# Shaping a minibinder against leucine-responsive regulatory protein

How can a small protein grip a surface where oily rings lie among charged side chains? This site on bacterial leucine-responsive regulatory protein sets a helix beside a strand, and a binder must compensate for any polar groups it shields from water.

The target sequence is: MKKAKPSLSLDTFDLAILRILQQDATVPQRLIGESVGLSAPAVQRRIKRMQNDGVIASQVAVLEPGYVGLPLTIVAEVELKTESGGRIDEVKAEFLQAEEIQQCYYVTGETDFILILLVSDMAEYEAVTQRLFFGNENIRKFKTFVAMDRTKTSTCVNI

The starting binder, 65 residues long, is: RRRRALGAAVRRNRFPGAREIAEALAAAEVELTVTFNDDETVTLDLEYTTGEVRTYVVDLRELPQ

Here is the predicted structure of the unmutated complex.
């Protein structure tokens, strides 16, 4: 069992603050404090610590892709020919740099990666496949699913 | 290279079945699996939302430039 570091050990006040922030990060710290039973300075110190420790990974706007010209969501499964000799890290780096890929998971099983892409249309997706899959000799197979509905895409962590 | 030519050939309707594939993808009616075989052929497997499956094998050596 891995021993938790003191800076990553979360108490019930920390979790209560995080629940509020996940719903609305613009809530004034005083109101957070009233809700969880802490002073505003105590809330501020805890939030700062959780940011420094990486518990709060980022605070950013969440966009609706369709309203910003990216209505098409593609799920791609990608299988490599070989994973040896640093080949995995090369593919990870290439996928990490691709702005069309919103999420990339290196997974167990017969497929190696699951990608979530946001693109404007199928022509853009075809161009991405030419750059990333057809142009890479280490790709054995890829499978394309077009999402018919973005039924649930929340980043919320159930705590 | 020849694998990249396949993508262009699909867009340009340059082999039998290419138009059907392009139209089905645009309509979100299919799962498309592209397999790069060791013999310089590519297998395109289309599984439609109806459950129908169609398979095309394209010889990359025979594609137009």
């Amino acid at each position: 069992m891995k021993k938790a570091k003191p800076s990553l050990s979360l108490d019930t006040f920390d979790l209560a603050i995080l629940r509020i922030l996940q719903q609305d990060a613009t809530v004034p710290q005083r109101l957070i404090g009233e809700s969880v039973g802490l002073s505003a300075p105590a809330v501020q110190r805890r939030i700062k610590r959780m940011q420094n420790d990486g518990v709060i990974a980022s605070q950013v706007a969440v966009l609706e892709p369709g309203y910003v010209g990216l209505p098409l969501t593609i799920v791609a499964e990608v299988e490599l020919k070989t994973e040896s000799g640093g080949r995995i890290d090369e593919v990870k780096a290439e996928f990490l740099q691709a702005e069309e890929i919103q999420q990339c998971y290196y997974v167990t099983g017969e497929t190696d990666f699951i990608l979530i892409l946001l693109v404007s249309d199928m022509a853009e997706y075809e161009a991405v496949t030419q750059r990333l899959f057809f142009g890479n000799e280490n790709i054995r197979k890829f499978k394309t699913f077009v999402a018919m509905d973005r039924t649930k895409t929340s980043t919320c962590v159930n705590i | 290279r020849r694998r990249r030519a396949l993508g262009a050939a699909v867009r340009r309707n340059r082999f039998p079945g290419a138009r059907e594939i392009a139209e089905a993808l645009a309509a979100a009616e299919v799962e498309l699996t592209v397999t790069f075989n060791d013999d310089e052929t590519v297998t395109l497997d289309l599984e439609y939302t109806t459950g129908e499956v169609r398979t095309y094998v394209v010889d990359l050596r025979e594609l137009p430039q």

Every structure and outcome here is computed, and none is measured. Each design is compared with the reference, the best binder so far, and replacements carry forward only when they improve on it.

## 1. Leu32 to Ile

Binder Leu32, on the first strand, forms a backbone hydrogen bond with target Thr144. Does its isomer behave differently?

The two perform about equally in silico. The bond persists, as expected of a backbone interaction, while binder Ala28 shifts from target Val146 to Met148.

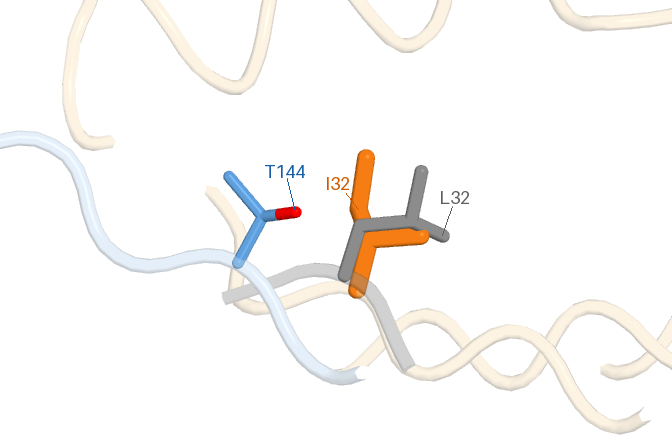
Leu32 to Ile beside target Thr144, with the old side chain gray, the new one orange and the target blue. These views use one predicted model apiece and draw its polar contacts as dashes; some don't hold up in repeat predictions, and the text doesn't count them.

## 2. Val34 to Ala

Binder Val34 pairs its backbone with target Phe142 and rests against that residue. Will a methyl side chain suffice?

This replacement is predicted to diminish binding. No reliable pose emerges, but alanine probably covers less of the hydrophobic surface.

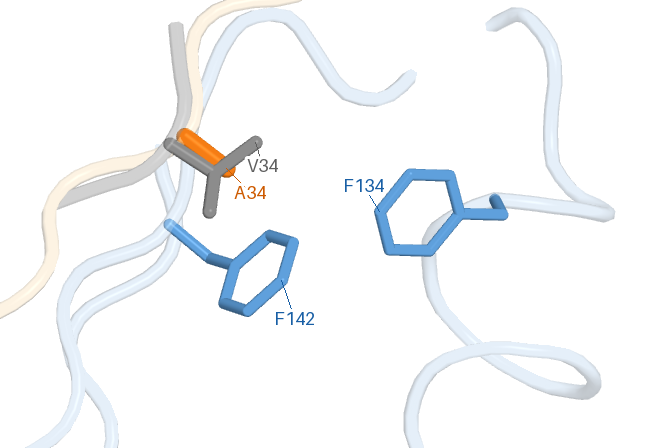
Val34 to Ala beside target Phe134 and Phe142.

## 3. Gly7 to Lys and Thr35 to Tyr

In the binder's first helix, Gly7 grazes target Gln130 and Phe134, while Thr35 on its strand meets target Lys141. What happens when both grow?

The design underperforms in silico and cannot be placed with confidence. Crowding is possible, though neither replacement can be singled out.

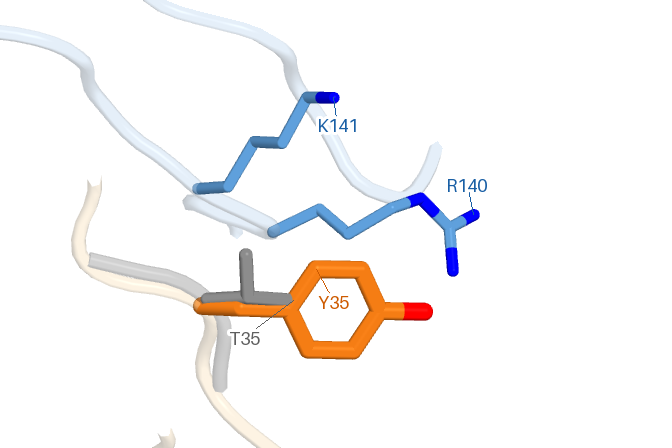
Thr35 to Tyr beside target Arg140 and Lys141.

## 4. Arg3 to Val

Binder Arg3, in the first helix, hydrogen bonds to the target backbone at Phe133, Asn136 and Ile139. It also touches Phe134 and forms a salt bridge with Glu137, but lies near positively charged Lys81. How does a neutral residue fare?

Predicted binding diminishes, and the pose becomes uncertain. Losing the polar network likely outweighs any relief from repulsion.

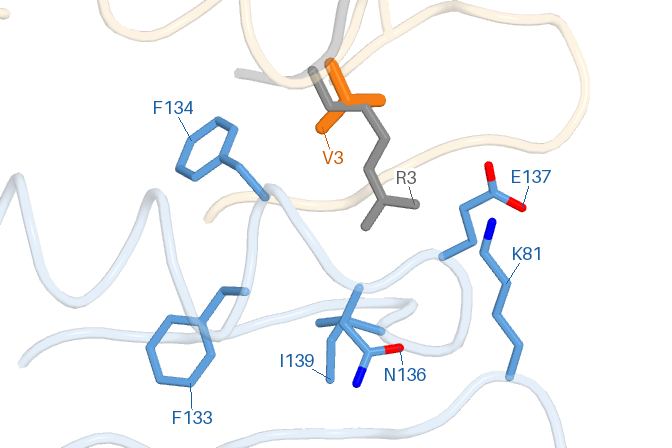
Arg3 to Val among target Lys81, Phe133, Phe134, Asn136, Glu137 and Ile139.

## 5. Phe36 to Trp

On the binder's strand, Phe36 nestles among target Phe134, Ile139, Arg140 and Phe142, pairing its backbone with Arg140. What does a larger ring do?

Tryptophan underperforms in silico, with no dependable pose. This hollow may suit the shape of a single ring.

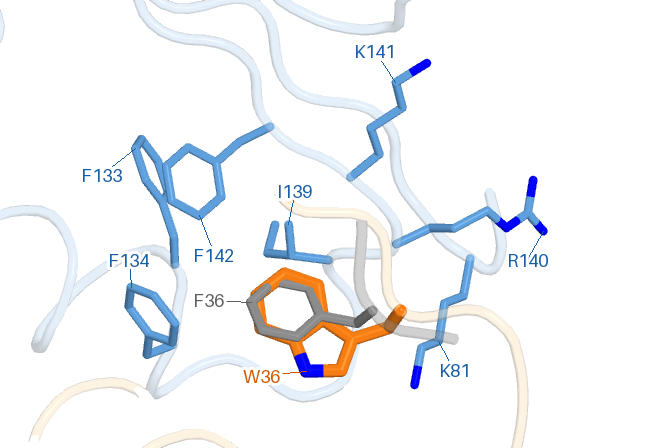
Phe36 to Trp among target Phe134, Ile139, Arg140 and Phe142.

## 6. Ala26 to Ser

Binder Ala26, in the second helix, just brushes target Met122. Does adding a hydroxyl matter?

Predicted binding is essentially unchanged. Serine makes no lasting target contact, suggesting a peripheral position, although binder Arg11 gains a salt bridge with target Glu126.

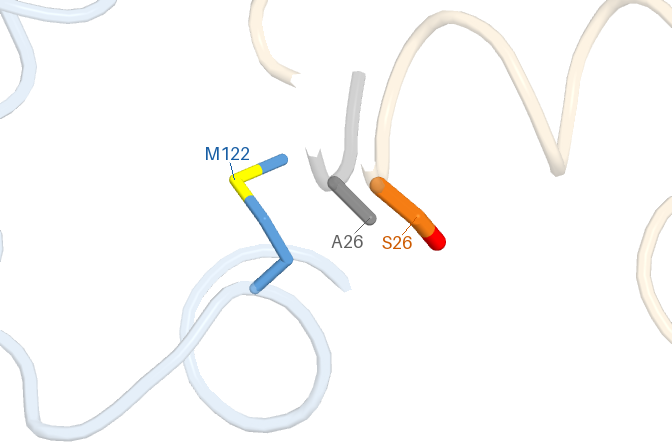
Ala26 to Ser near target Met122.

## 7. Arg1 to Ser and Glu31 to Ser

The binder's terminal Arg1 forms a salt bridge with target Glu137. Its strand residue Glu31 forms another with target Lys143 and touches Phe145. What follows when both become serine?

The pair outperforms the start in silico and becomes the reference. Both bridges vanish: Ser1 only skims target Phe134 and Glu137, while Ser31 still meets Phe145. Exposed salt bridges often contribute little, but the contacts neither explain the gain nor assign it to one replacement.

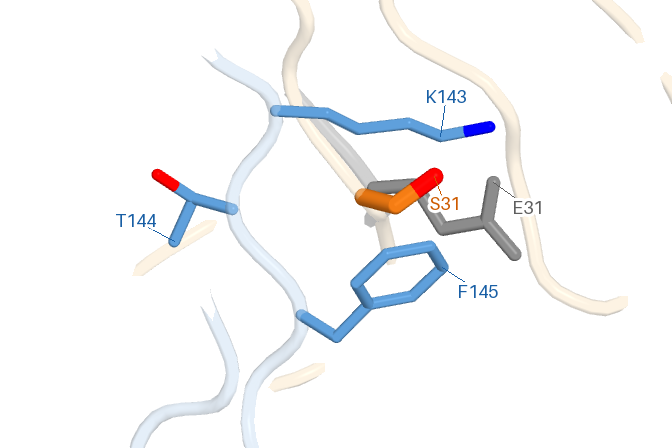
Glu31 to Ser beside target Lys143, Thr144 and Phe145.

## 8. Leu32 to Ala

Binder Leu32 holds target Thr144 through its backbone. How does trimming the side chain affect the design?

It is predicted to diminish binding. The bond survives, but binder Arg4 loses a contact it makes with target Phe134 in the reference. Leucine's bulk may support the binder's own packing.

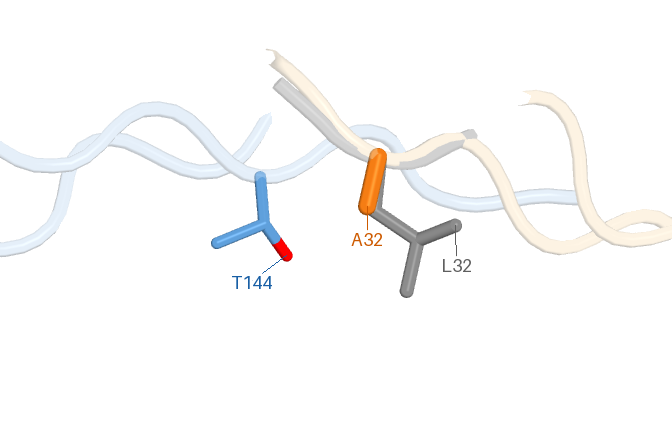
Leu32 to Ala beside target Thr144.

## 9. Phe36 to Asn

Binder Phe36 lies against target Phe134, Ile139, Arg140 and Phe142. Can a small amide take its place?

This design underperforms by a wide margin in silico and has no convincing pose. Asparagine is probably too small and polar for these largely oily surroundings.

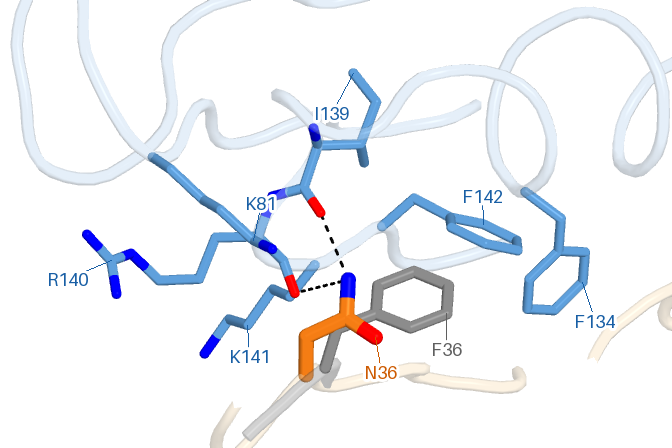
Phe36 to Asn among target Phe134, Ile139, Arg140 and Phe142.

## 10. Arg4 to Asn

In the reference's first helix, Arg4 leans on target Phe134 and Gly135. What does the same amide do here?

The design roughly ties in silico. Asn4 only grazes those residues and target Gln130, to which binder Arg11 gains a hydrogen bond. Arginine therefore seems dispensable at position 4.

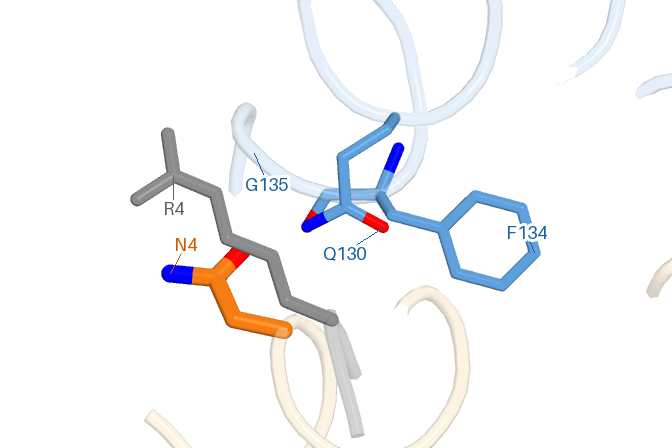
Arg4 to Asn near target Gln130, Phe134 and Gly135.

## 11. Leu32 to Lys

Binder Leu32 pairs with target Thr144 along the strand. Does a long, charged side chain suit this position?

Lysine underperforms in silico. The pairing holds, but binder Arg4, Leu25 and Ala28 lose their respective contacts with target Phe134, Met122 and Val146. A charge here may disturb the packing that positions them.

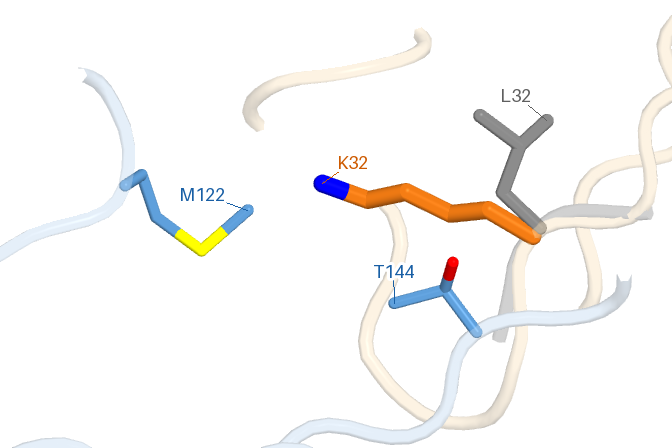
Leu32 to Lys near target Met122 and Thr144.

## 12. Arg4 to Leu and Phe36 to Trp

Binder Arg4 touches target Phe134 and Gly135, and binder Phe36 occupies the adjoining hollow. How do these replacements work together?

They are predicted to diminish binding. Leu4 meets target Gln130 and Gly135, with a backbone hydrogen bond to the former, and Trp36 keeps phenylalanine's partners. Binder Arg3 trades packing against target Phe134 for hydrogen bonds to the Phe133 and Phe134 backbone. Design 5 makes tryptophan a suspect, but leucine's own effect is unknown.

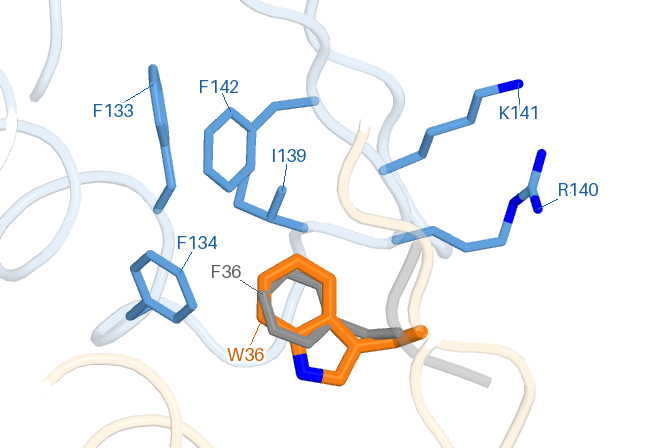
Phe36 to Trp among target Phe133, Phe134, Ile139, Arg140 and Phe142.

## 13. Ala22 to Arg

Binder Ala22, in the second helix, has no persistent target contact. What comes of a long, positive side chain here?

The replacement is predicted to boost binding and joins the reference. Arg22 reaches target Glu126 to form a salt bridge, the likely source of the gain, even though binder Arg4 leaves target Phe134.

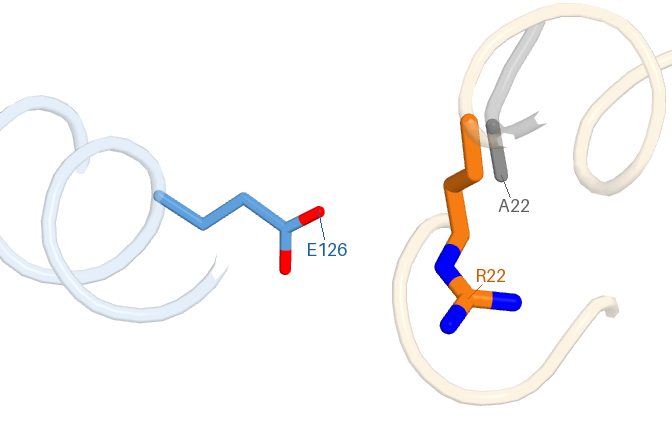
Ala22 to Arg beside target Glu126.

## 14. Val10 to Leu

Binder Val10, in the first helix, also lacks a regular partner on the target. Does one more carbon make a difference?

This design greatly outperforms the reference in silico and takes its place. Leu10 has no steady partner either, but binder Ala8 gains a backbone hydrogen bond to target Gln130, and binder Arg11 settles against target Glu126. Better internal packing may position the helix, though the contacts do not establish this.

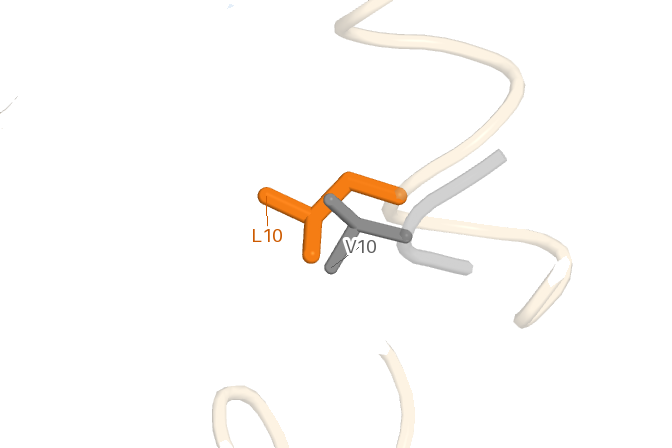
Val10 to Leu, with no target residue near enough to draw.

## 15. Arg22 to Lys

Binder Arg22 now lies against target Glu126 and pairs with its charge. Are the two basic residues interchangeable?

Modelled binding diminishes. Lys22 still touches Glu126 but forms no salt bridge, and binder Arg11 loses its contact there. Arginine's reach and broad guanidinium group probably fit better.

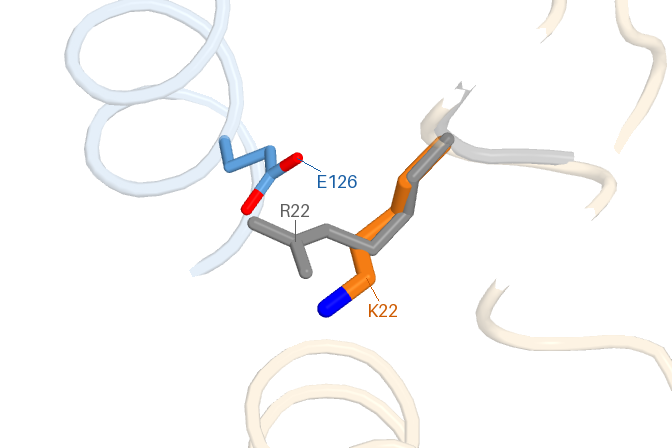
Arg22 to Lys beside target Glu126.

## 16. Leu32 to Val

Binder Leu32 remains hydrogen bonded to the backbone of target Thr144. How does a shorter branched side chain compare?

Valine roughly matches the reference in silico and is not adopted. The bond stays, and binder Thr33 picks up contact with target Lys143. Valine apparently retains enough hydrophobic bulk.

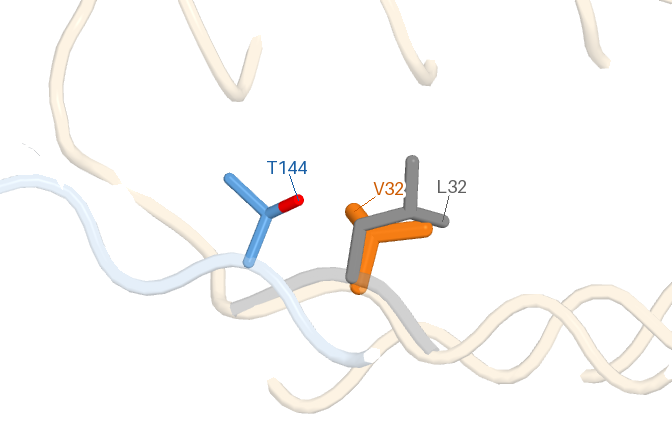
Leu32 to Val beside target Thr144.

## 17. Leu32 to Tyr

What if binder Leu32, the backbone partner of target Thr144, becomes aromatic?

Tyrosine is predicted to diminish binding sharply, despite keeping the bond and adding packing against Thr144. Taken together, the replacements here suggest a space suited to a medium aliphatic side chain.

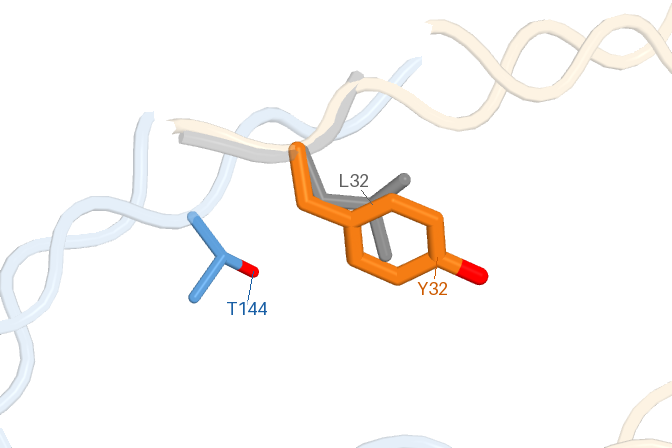
Leu32 to Tyr beside target Thr144.

## What the target asks of a binder

Design 14 is the best overall, combining Arg1 to Ser, Val10 to Leu, Ala22 to Arg and Glu31 to Ser. It far outperforms the start in silico, with a confidently predicted interface.

Its sequence is: SRRRALGAALRRNRFPGAREIREALAAAEVSLTVTFNDDETVTLDLEYTTGEVRTYVVDLRELPQ

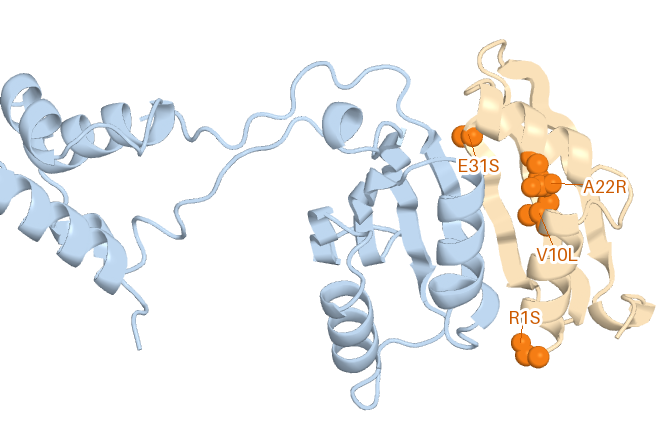
The final complex, with the target pale blue, the binder pale orange and side chains that differ from the start as orange spheres.

The predictions favor a binder strand whose residues 32, 34 and 36 pair with the backbone of target Thr144, Phe142 and Arg140, while binder Val34 and Phe36 cover target Phe134 and Phe142. They favor arginine at binder position 3, for the target loop around Glu137, and at 22, for target Glu126. Behind these contacts, they prefer leucine at 10 and leucine, isoleucine or valine at 32. Serines at 1 and 31 are supported only as a pair.

The same predictions argue against shrinking binder Val34, exchanging Phe36 for tryptophan or asparagine, and using valine at 3 or lysine at 22. They also disfavor alanine, lysine and especially tyrosine at 32, even when the backbone pairing stays intact.